Q: The target is a globin with this sequence: MQETLYERLGGIFAIAAIVNHFSDALITNPVVGQHSANKALADWHNNSLANLPGLKWMRTLWVASITGGPYTYVGTKPDASPLGLQNAHARFKITSEEFDAVADELLKTLKIGKVGDKEIQEVMGAFAAHKNEVIAGSKI

The starting minibinder is: MSEKDKIDYEEFKKLSLDELAAELTKHFKRWVQGGDMEAKRIMFILFPVLRLKLKNDPKLPKFSN

The two are predicted to dock like this:
Amino acid sequence: MQETLYERLGGIFAIAAIVNHFSDALITNPVVGQHSANKALADWHNNSLANLPGLKWMRTLWVASITGGPYTYVGTKPDASPLGLQNAHARFKITSEEFDAVADELLKTLKIGKVGDKEIQEVMGAFAAHKNEVIAGSKI
Amino acid sequence: MSEKDKIDYEEFKKLSLDELAAELTKHFKRWVQGGDMEAKRIMFILFPVLRLKLKNDPKLPKFSN
């Protein structure tokens, strides 16, 4: 197989459609959304939704990058490490449980979008590979 | 929506999908890395154009809004 995972997902606009649904589903997710016990996540989802289009495009670029597409992740903290995930999530203090809830929502979204089982496994593996960077702030 | 925003929206609808992705990425970088507030405005006009194209393309995954 010589196609990238990005190509097998259908390219940037298939990914954007997945991310759009995923991001909307997170708003009401009980662990990480508007009613999250994590105050920073709840505050963001209640008070910062005007910025959701930017976040959706950032997530789209991230997925495109980690699946082998011709896009580079653009972080919100340009002085951070090359990926910037730890700095981007540090203020939210994302726990392992919260990360897993996000991963579960992504899995549900991929299934709703009828992504093939092999591609789902590969996307979820690529997502999980960044878990420690995302939850680093909560281990302080 | 300002008159400038409406003019920009109509021009952006003419972009191919590849051109739209490039414009979204360029203006997103300028906004988030450079603090360019005009880029933020443009990004937020480009995103509704993206949503329209995603809705209308029969080969893309479909979700209930």

All structures and binding effects here are computed, not measured.

Binder Ile45, in helix 3, has no steady target contact. Is binding lower or higher after Ile45Val?

A: Much higher, by prediction, so this mutant becomes the running best. Val45 has no steady contact either. Binder Lys40 gains a hydrogen bond to target Asn51, and binder Met43 meets target Gly54, so the benefit may be indirect.

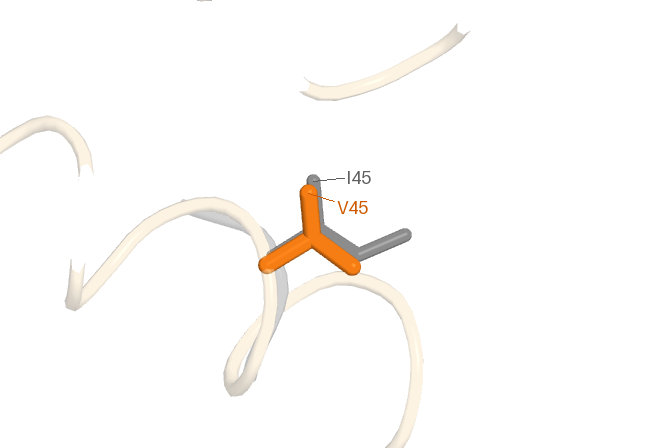
Ile45Val, old side chain gray and new orange, with no target residue (blue in other close-ups) near enough to draw. These views use one predicted model apiece and draw its polar contacts as dashes; the discussion ignores those that don't recur across predictions.

Q: Binder loop residue Leu60 rests on target Phe13 and Ala14. True or false: Leu60Lys binds less tightly than the running best.

A: True, far less tightly in the prediction. Lys60 trades those contacts for a hydrogen bond to the backbone of target Gly10, probably poor compensation for uncovering a nonpolar patch.

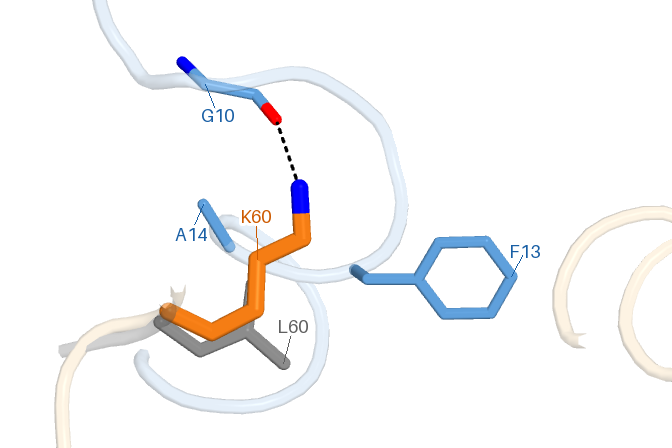
Leu60Lys with target Gly10, Phe13 and Ala14.

Q: Binder Ala21, in helix 2, touches target Phe13 and Trp57. Is Ala21Tyr, together with Leu60Trp in that loop, likely to strengthen binding?

A: No, it probably weakens it greatly. No reliable bound arrangement emerges. The bulky rings may crowd target Phe13, but neither replacement can be blamed alone.

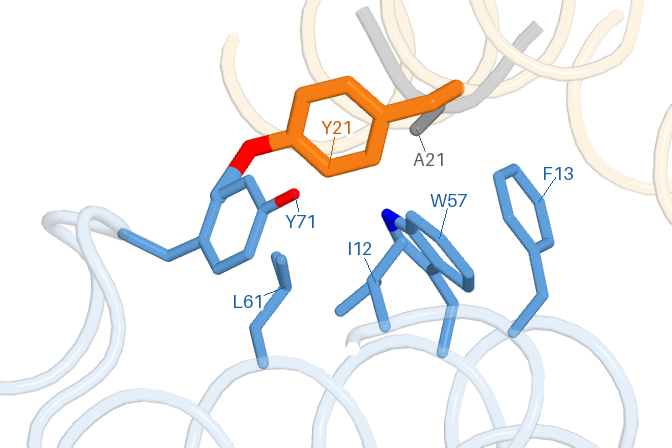
Ala21Tyr with target Phe13, Trp57 and Tyr71.

Q: In binder helix 3, Phe47 contacts target Pro53 and Lys56, while Leu50 contacts target Phe13 and Trp57. Does the binder attach better with Phe47Asn and Leu50Phe?

A: No, it is predicted to attach far less well, and its placement is uncertain. Losing one ring, crowding in another, or both could be responsible.

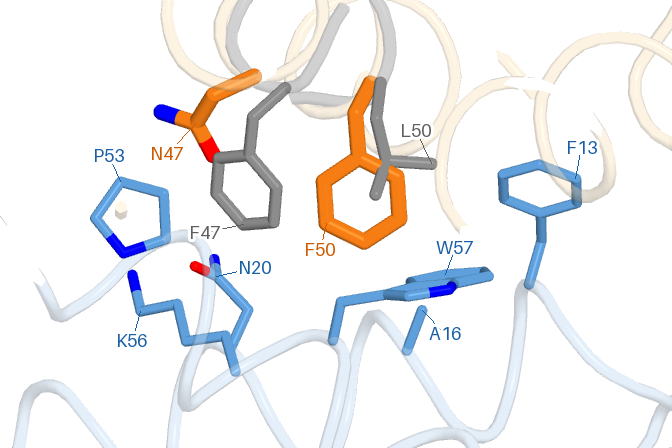
Phe47Asn and Leu50Phe with target Phe13, Pro53, Lys56 and Trp57.

Q: Binder Lys40, in helix 3, hydrogen-bonds to target Asn51. Would Lys40Met hurt binding?

A: Yes, it is predicted to hurt badly. Met40 still touches Asn51 but without the bond, and binder Phe44 loses that neighbor. The missing polar group may matter, even though binder Phe47 and Arg51 now reach target Asn20.

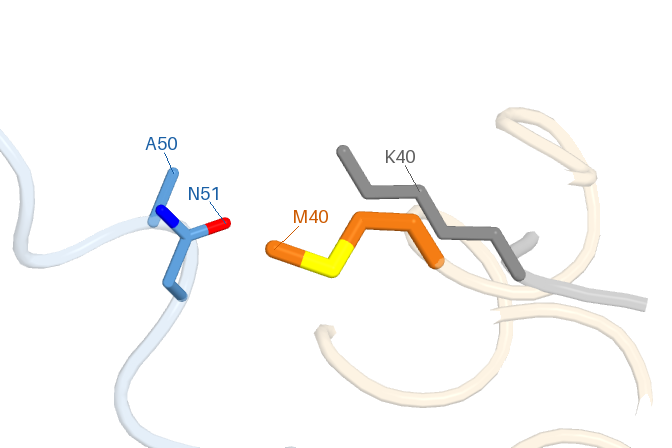
Lys40Met with target Ala50 and Asn51.

Q: Binder Thr25, in helix 2, hydrogen-bonds to target Trp57. Is Thr25Val bad news for binding?

A: No, good news: predicted binding rises, and Val25 is kept. It lies against target Tyr71, while binder Leu20 and Val32 gain target Phe13 and Val74, respectively. Nonpolar packing seems to outweigh losing the hydrogen bonds of both binder Thr25 and Lys40.

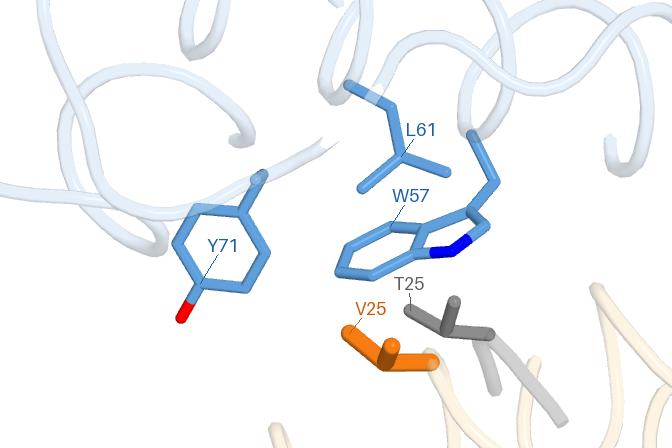
Thr25Val with target Trp57, Leu61 and Tyr71.

Q: Binder Trp31, in helix 2, now lacks steady contact, and Leu50 touches target Phe13 and Trp57. Is binding lower or higher after Trp31Gln with Leu50Trp?

A: Much lower, as modelled. Gln31 finds no steady partner, while Trp50 touches target Phe13, Ala16 and Lys56 but not Trp57. It may be too large, though the replacements are not separated.

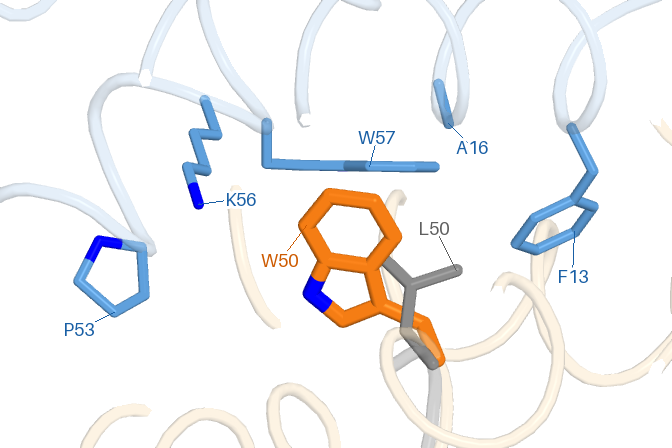
Leu50Trp with target Phe13, Ala16, Lys56 and Trp57.

Q: Binder Met43, in helix 3, only grazes target Trp57. True or false: Met43Phe binds less tightly than the running best.

A: False; predicted binding is roughly equal, so the running best stands. Phe43 covers target Pro53, Gly54 and Trp57, but binder Phe47 loses the latter two, suggesting an even trade.

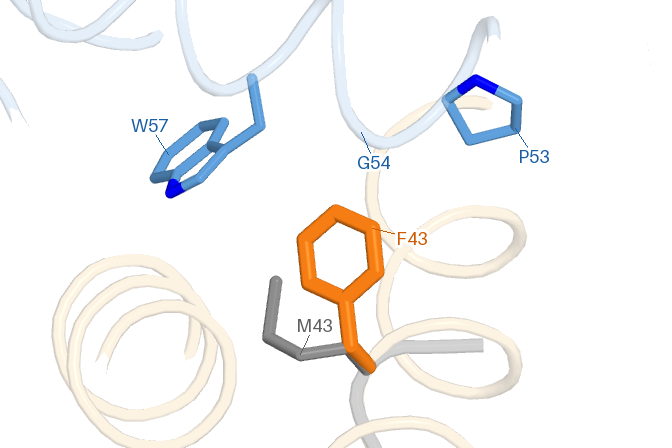
Met43Phe with target Pro53, Gly54 and Trp57.

Q: Is Met43Trp at that same position, with Trp31Tyr at the binder's unengaged tryptophan, likely to strengthen binding?

A: No, it probably weakens it. Trp43 covers target Pro53, Gly54 and Trp57, and Tyr31 stays unengaged. Binder Phe28 and Val32 lose contacts, so either replacement may disturb how helix 2 sits.

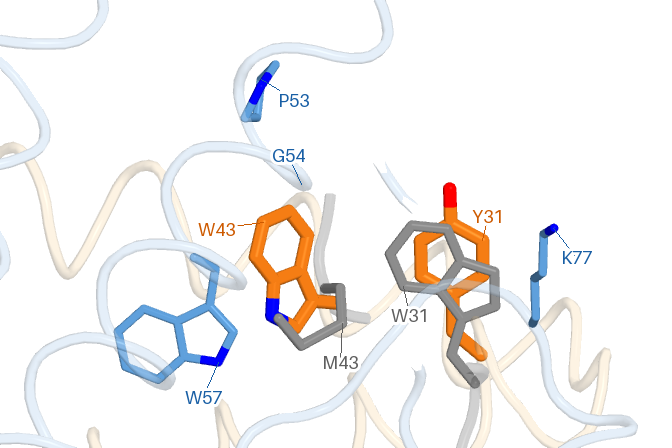
Met43Trp and Trp31Tyr with target Pro53, Gly54, Trp57 and Lys77.

Q: Binder Leu17, in helix 2, leans on target Phe13. Does the binder attach better after Leu17Met?

A: No, about as before in the prediction, so Leu17 stays. Met17 meets the same ring, and either nonpolar side chain seems adequate.

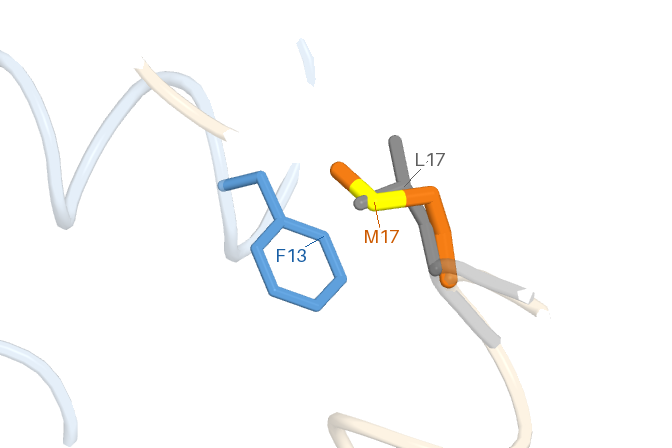
Leu17Met with target Phe13.

Q: Binder Phe47 currently covers target Pro53, Gly54 and Trp57. Would Phe47Gln hurt how the binder sticks?

A: Yes, it is predicted to hurt severely, leaving no dependable bound structure. A polar amide probably cannot replace a broad ring on this nonpolar surface.

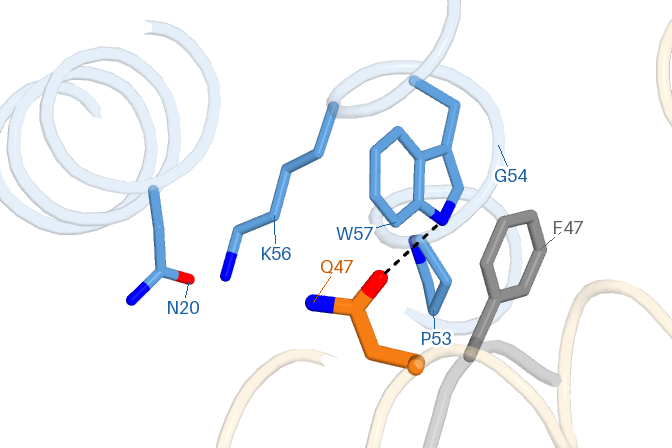
Phe47Gln with target Pro53, Gly54 and Trp57.

Q: Binder Phe28, in helix 2, sits among target Trp57, Met58, Leu61 and Val74. Is Phe28Tyr bad news?

A: Yes, predicted binding suffers. Of those four, Tyr28 keeps only Trp57 and Leu61. Its hydroxyl probably fits poorly among hydrophobic neighbors.

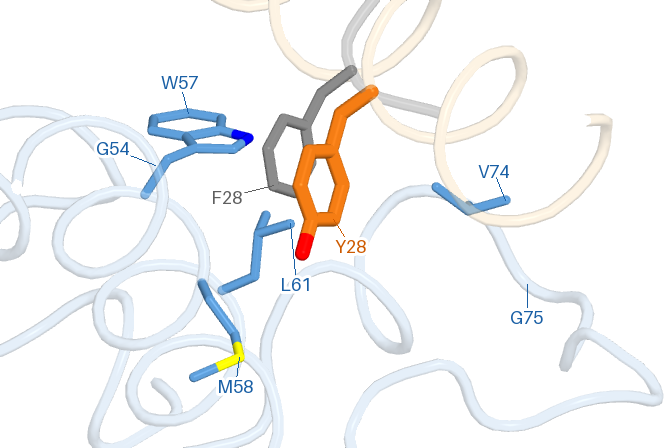
Phe28Tyr with target Trp57, Met58, Leu61 and Val74.

Q: Binder Lys53, in helix 3, makes no lasting target contact. Is binding lower or higher after Lys53Val?

A: Higher, as computed, and Val53 joins the running best. It brushes target Phe13, while binder Leu54 and Leu60 pick up target Asn20 and Ala14, respectively. A short, uncharged side chain may let these neighbors settle closer.

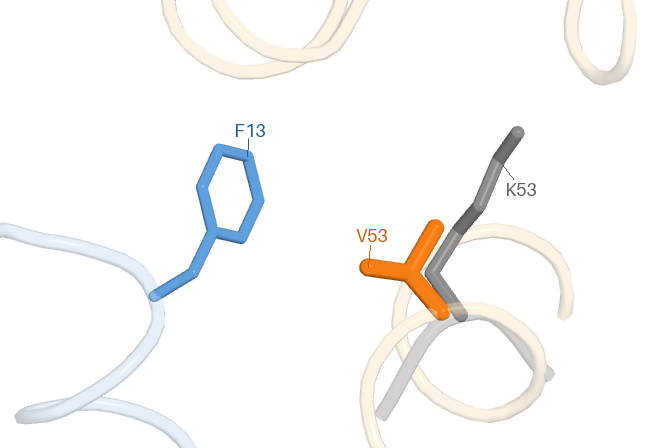
Lys53Val with target Phe13.

Q: Binder Arg51, in helix 3, lies near target Lys56, another positive charge. True or false: Arg51Leu binds less tightly than the running best.

A: False; modelled binding is about equal, and the running best is unchanged. Leu51 removes the like-charge pairing but only skims target Asn20. Binder Phe47 loses target Gly54 and Trp57, perhaps offsetting any relief.

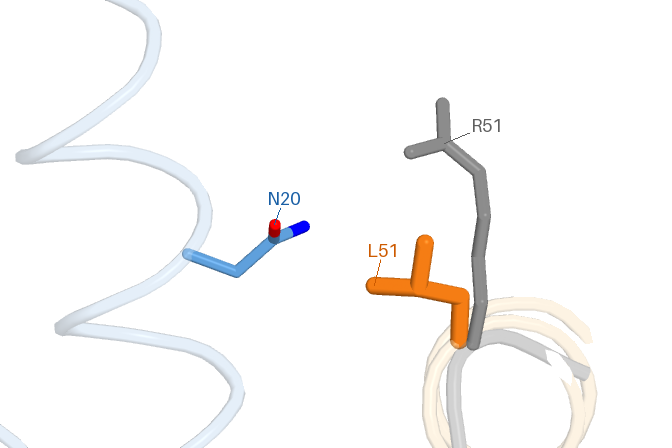
Arg51Leu with target Asn20.

Q: Binder Met43 rests on target Trp57, and binder Arg51 remains near target Lys56. Are Met43Phe and Arg51Leu together likely to strengthen binding?

A: Yes, that is the prediction, and both are carried forward. Phe43 spans target Pro53, Gly54 and Trp57, Leu51 grazes target Asn20, and binder Phe47 shifts onto target Lys56. Each looks neutral alone, Met43Phe on an earlier background, so broader packing and reduced repulsion may work together.

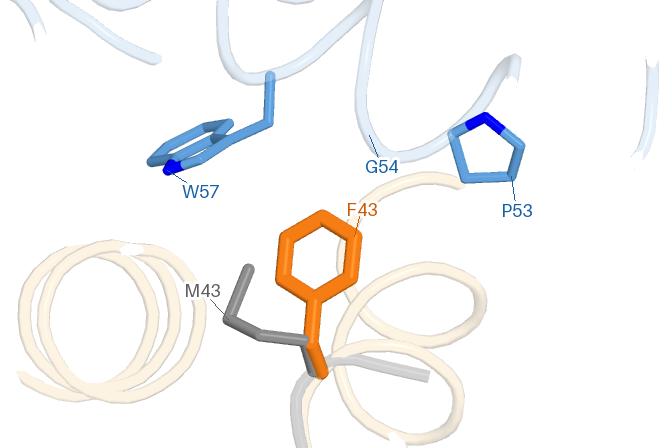
Met43Phe with target Pro53, Gly54 and Trp57.

Q: Binder Ala21 now touches just target Phe13. Does the binder attach better after Ala21Met?

A: No, it is expected to attach less well. Met21 adds target Ile12 and Tyr71, but binder Val25, Lys29 and Leu54 each lose a contact. Extra bulk may prop the surfaces apart, which would also fit the Ala21Tyr double mutant.

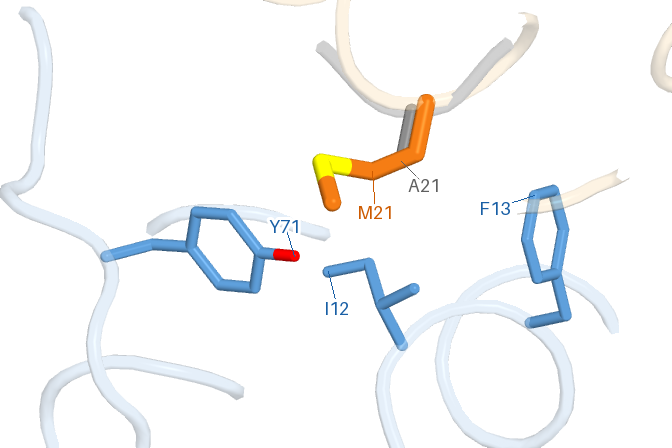
Ala21Met with target Ile12, Phe13 and Tyr71.

Q: Binder Trp31 now lies against target Gly54 and Leu83. Would Trp31Leu hurt binding?

A: Yes, it is predicted to hurt greatly. The binder cannot be placed with confidence, so new contacts offer no explanation. The large ring may matter more than its intermittent contacts suggest.

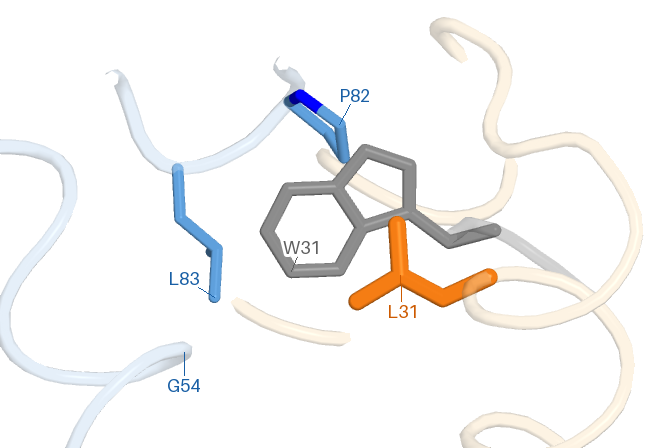
Trp31Leu, laid onto the earlier design's pose, with target Gly54, Pro82 and Leu83.

Q: Binder Phe47 now contacts target Pro53 and Lys56. Is Phe47Val bad news?

A: Yes, predicted binding falls sharply. Val47 retains only Pro53. Alongside the polar replacements, this suggests the position needs size as well as hydrophobicity.

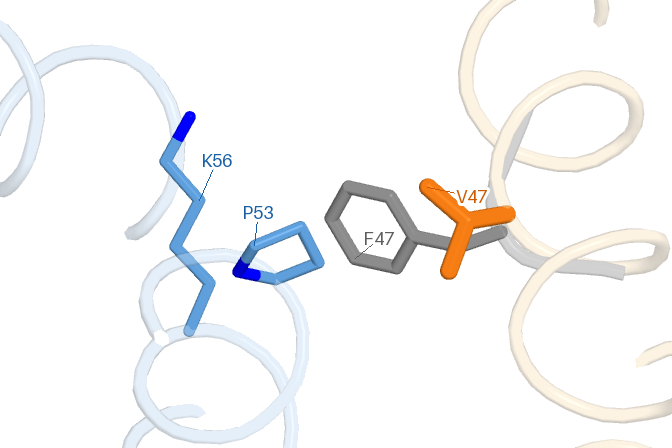
Phe47Val with target Pro53 and Lys56.

Q: Binder loop residue Phe63 nestles among target Ala17, Ile18, His21, Thr109, Ile112 and Gly113. Is binding lower or higher after Phe63Gly?

A: Lower, by prediction. Gly63 merely brushes target Asn20 and His21. Removing the ring probably empties this pocket and loosens the binder's tail.

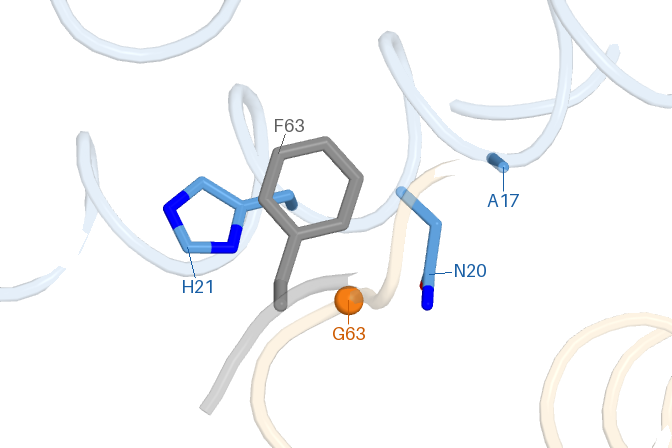
Phe63Gly, the old binder laid onto the new pose, with target Ala17, Asn20 and His21.

Q: Which design is best overall?

A: The mutant carrying Thr25Val, Met43Phe, Ile45Val, Arg51Leu and Lys53Val. It is predicted to bind far better than the start, with a confidently modelled interface.

Its sequence is: MSEKDKIDYEEFKKLSLDELAAELVKHFKRWVQGGDMEAKRIFFVLFPVLLLVLKNDPKLPKFSN

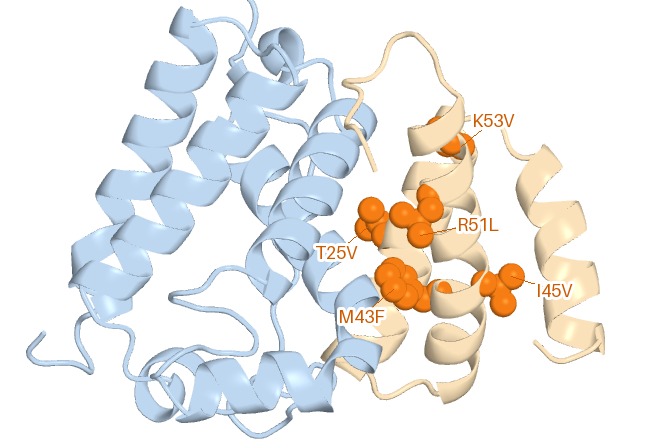
The final complex, target pale blue and binder pale orange, with side chains that differ from the start as orange spheres.

Q: What does this target want from a binder?

A: The predictions favor a closely fitted nonpolar face over target Phe13, Pro53, Gly54 and Trp57. On the binder, that means aromatic Phe28, Trp31 and Phe47, with leucines at 50 and 60 against target Phe13. Binder Phe63 fills a separate pocket between target helices, and position 17 accepts leucine or methionine.

They also favor a small residue at binder position 21, valines at 25, 45 and 53, and Phe43 paired with Leu51. Binder Lys40 seems worth keeping, though its hydrogen bond does not persist.

The things to avoid on the binder are added bulk at 21, a hydroxyl at 28, lysine at 60, polar or small side chains at 47, and loss of the rings at 31 or 63. A larger side chain that touches more of the target can still lower predicted binding when its neighbors lose their own contacts.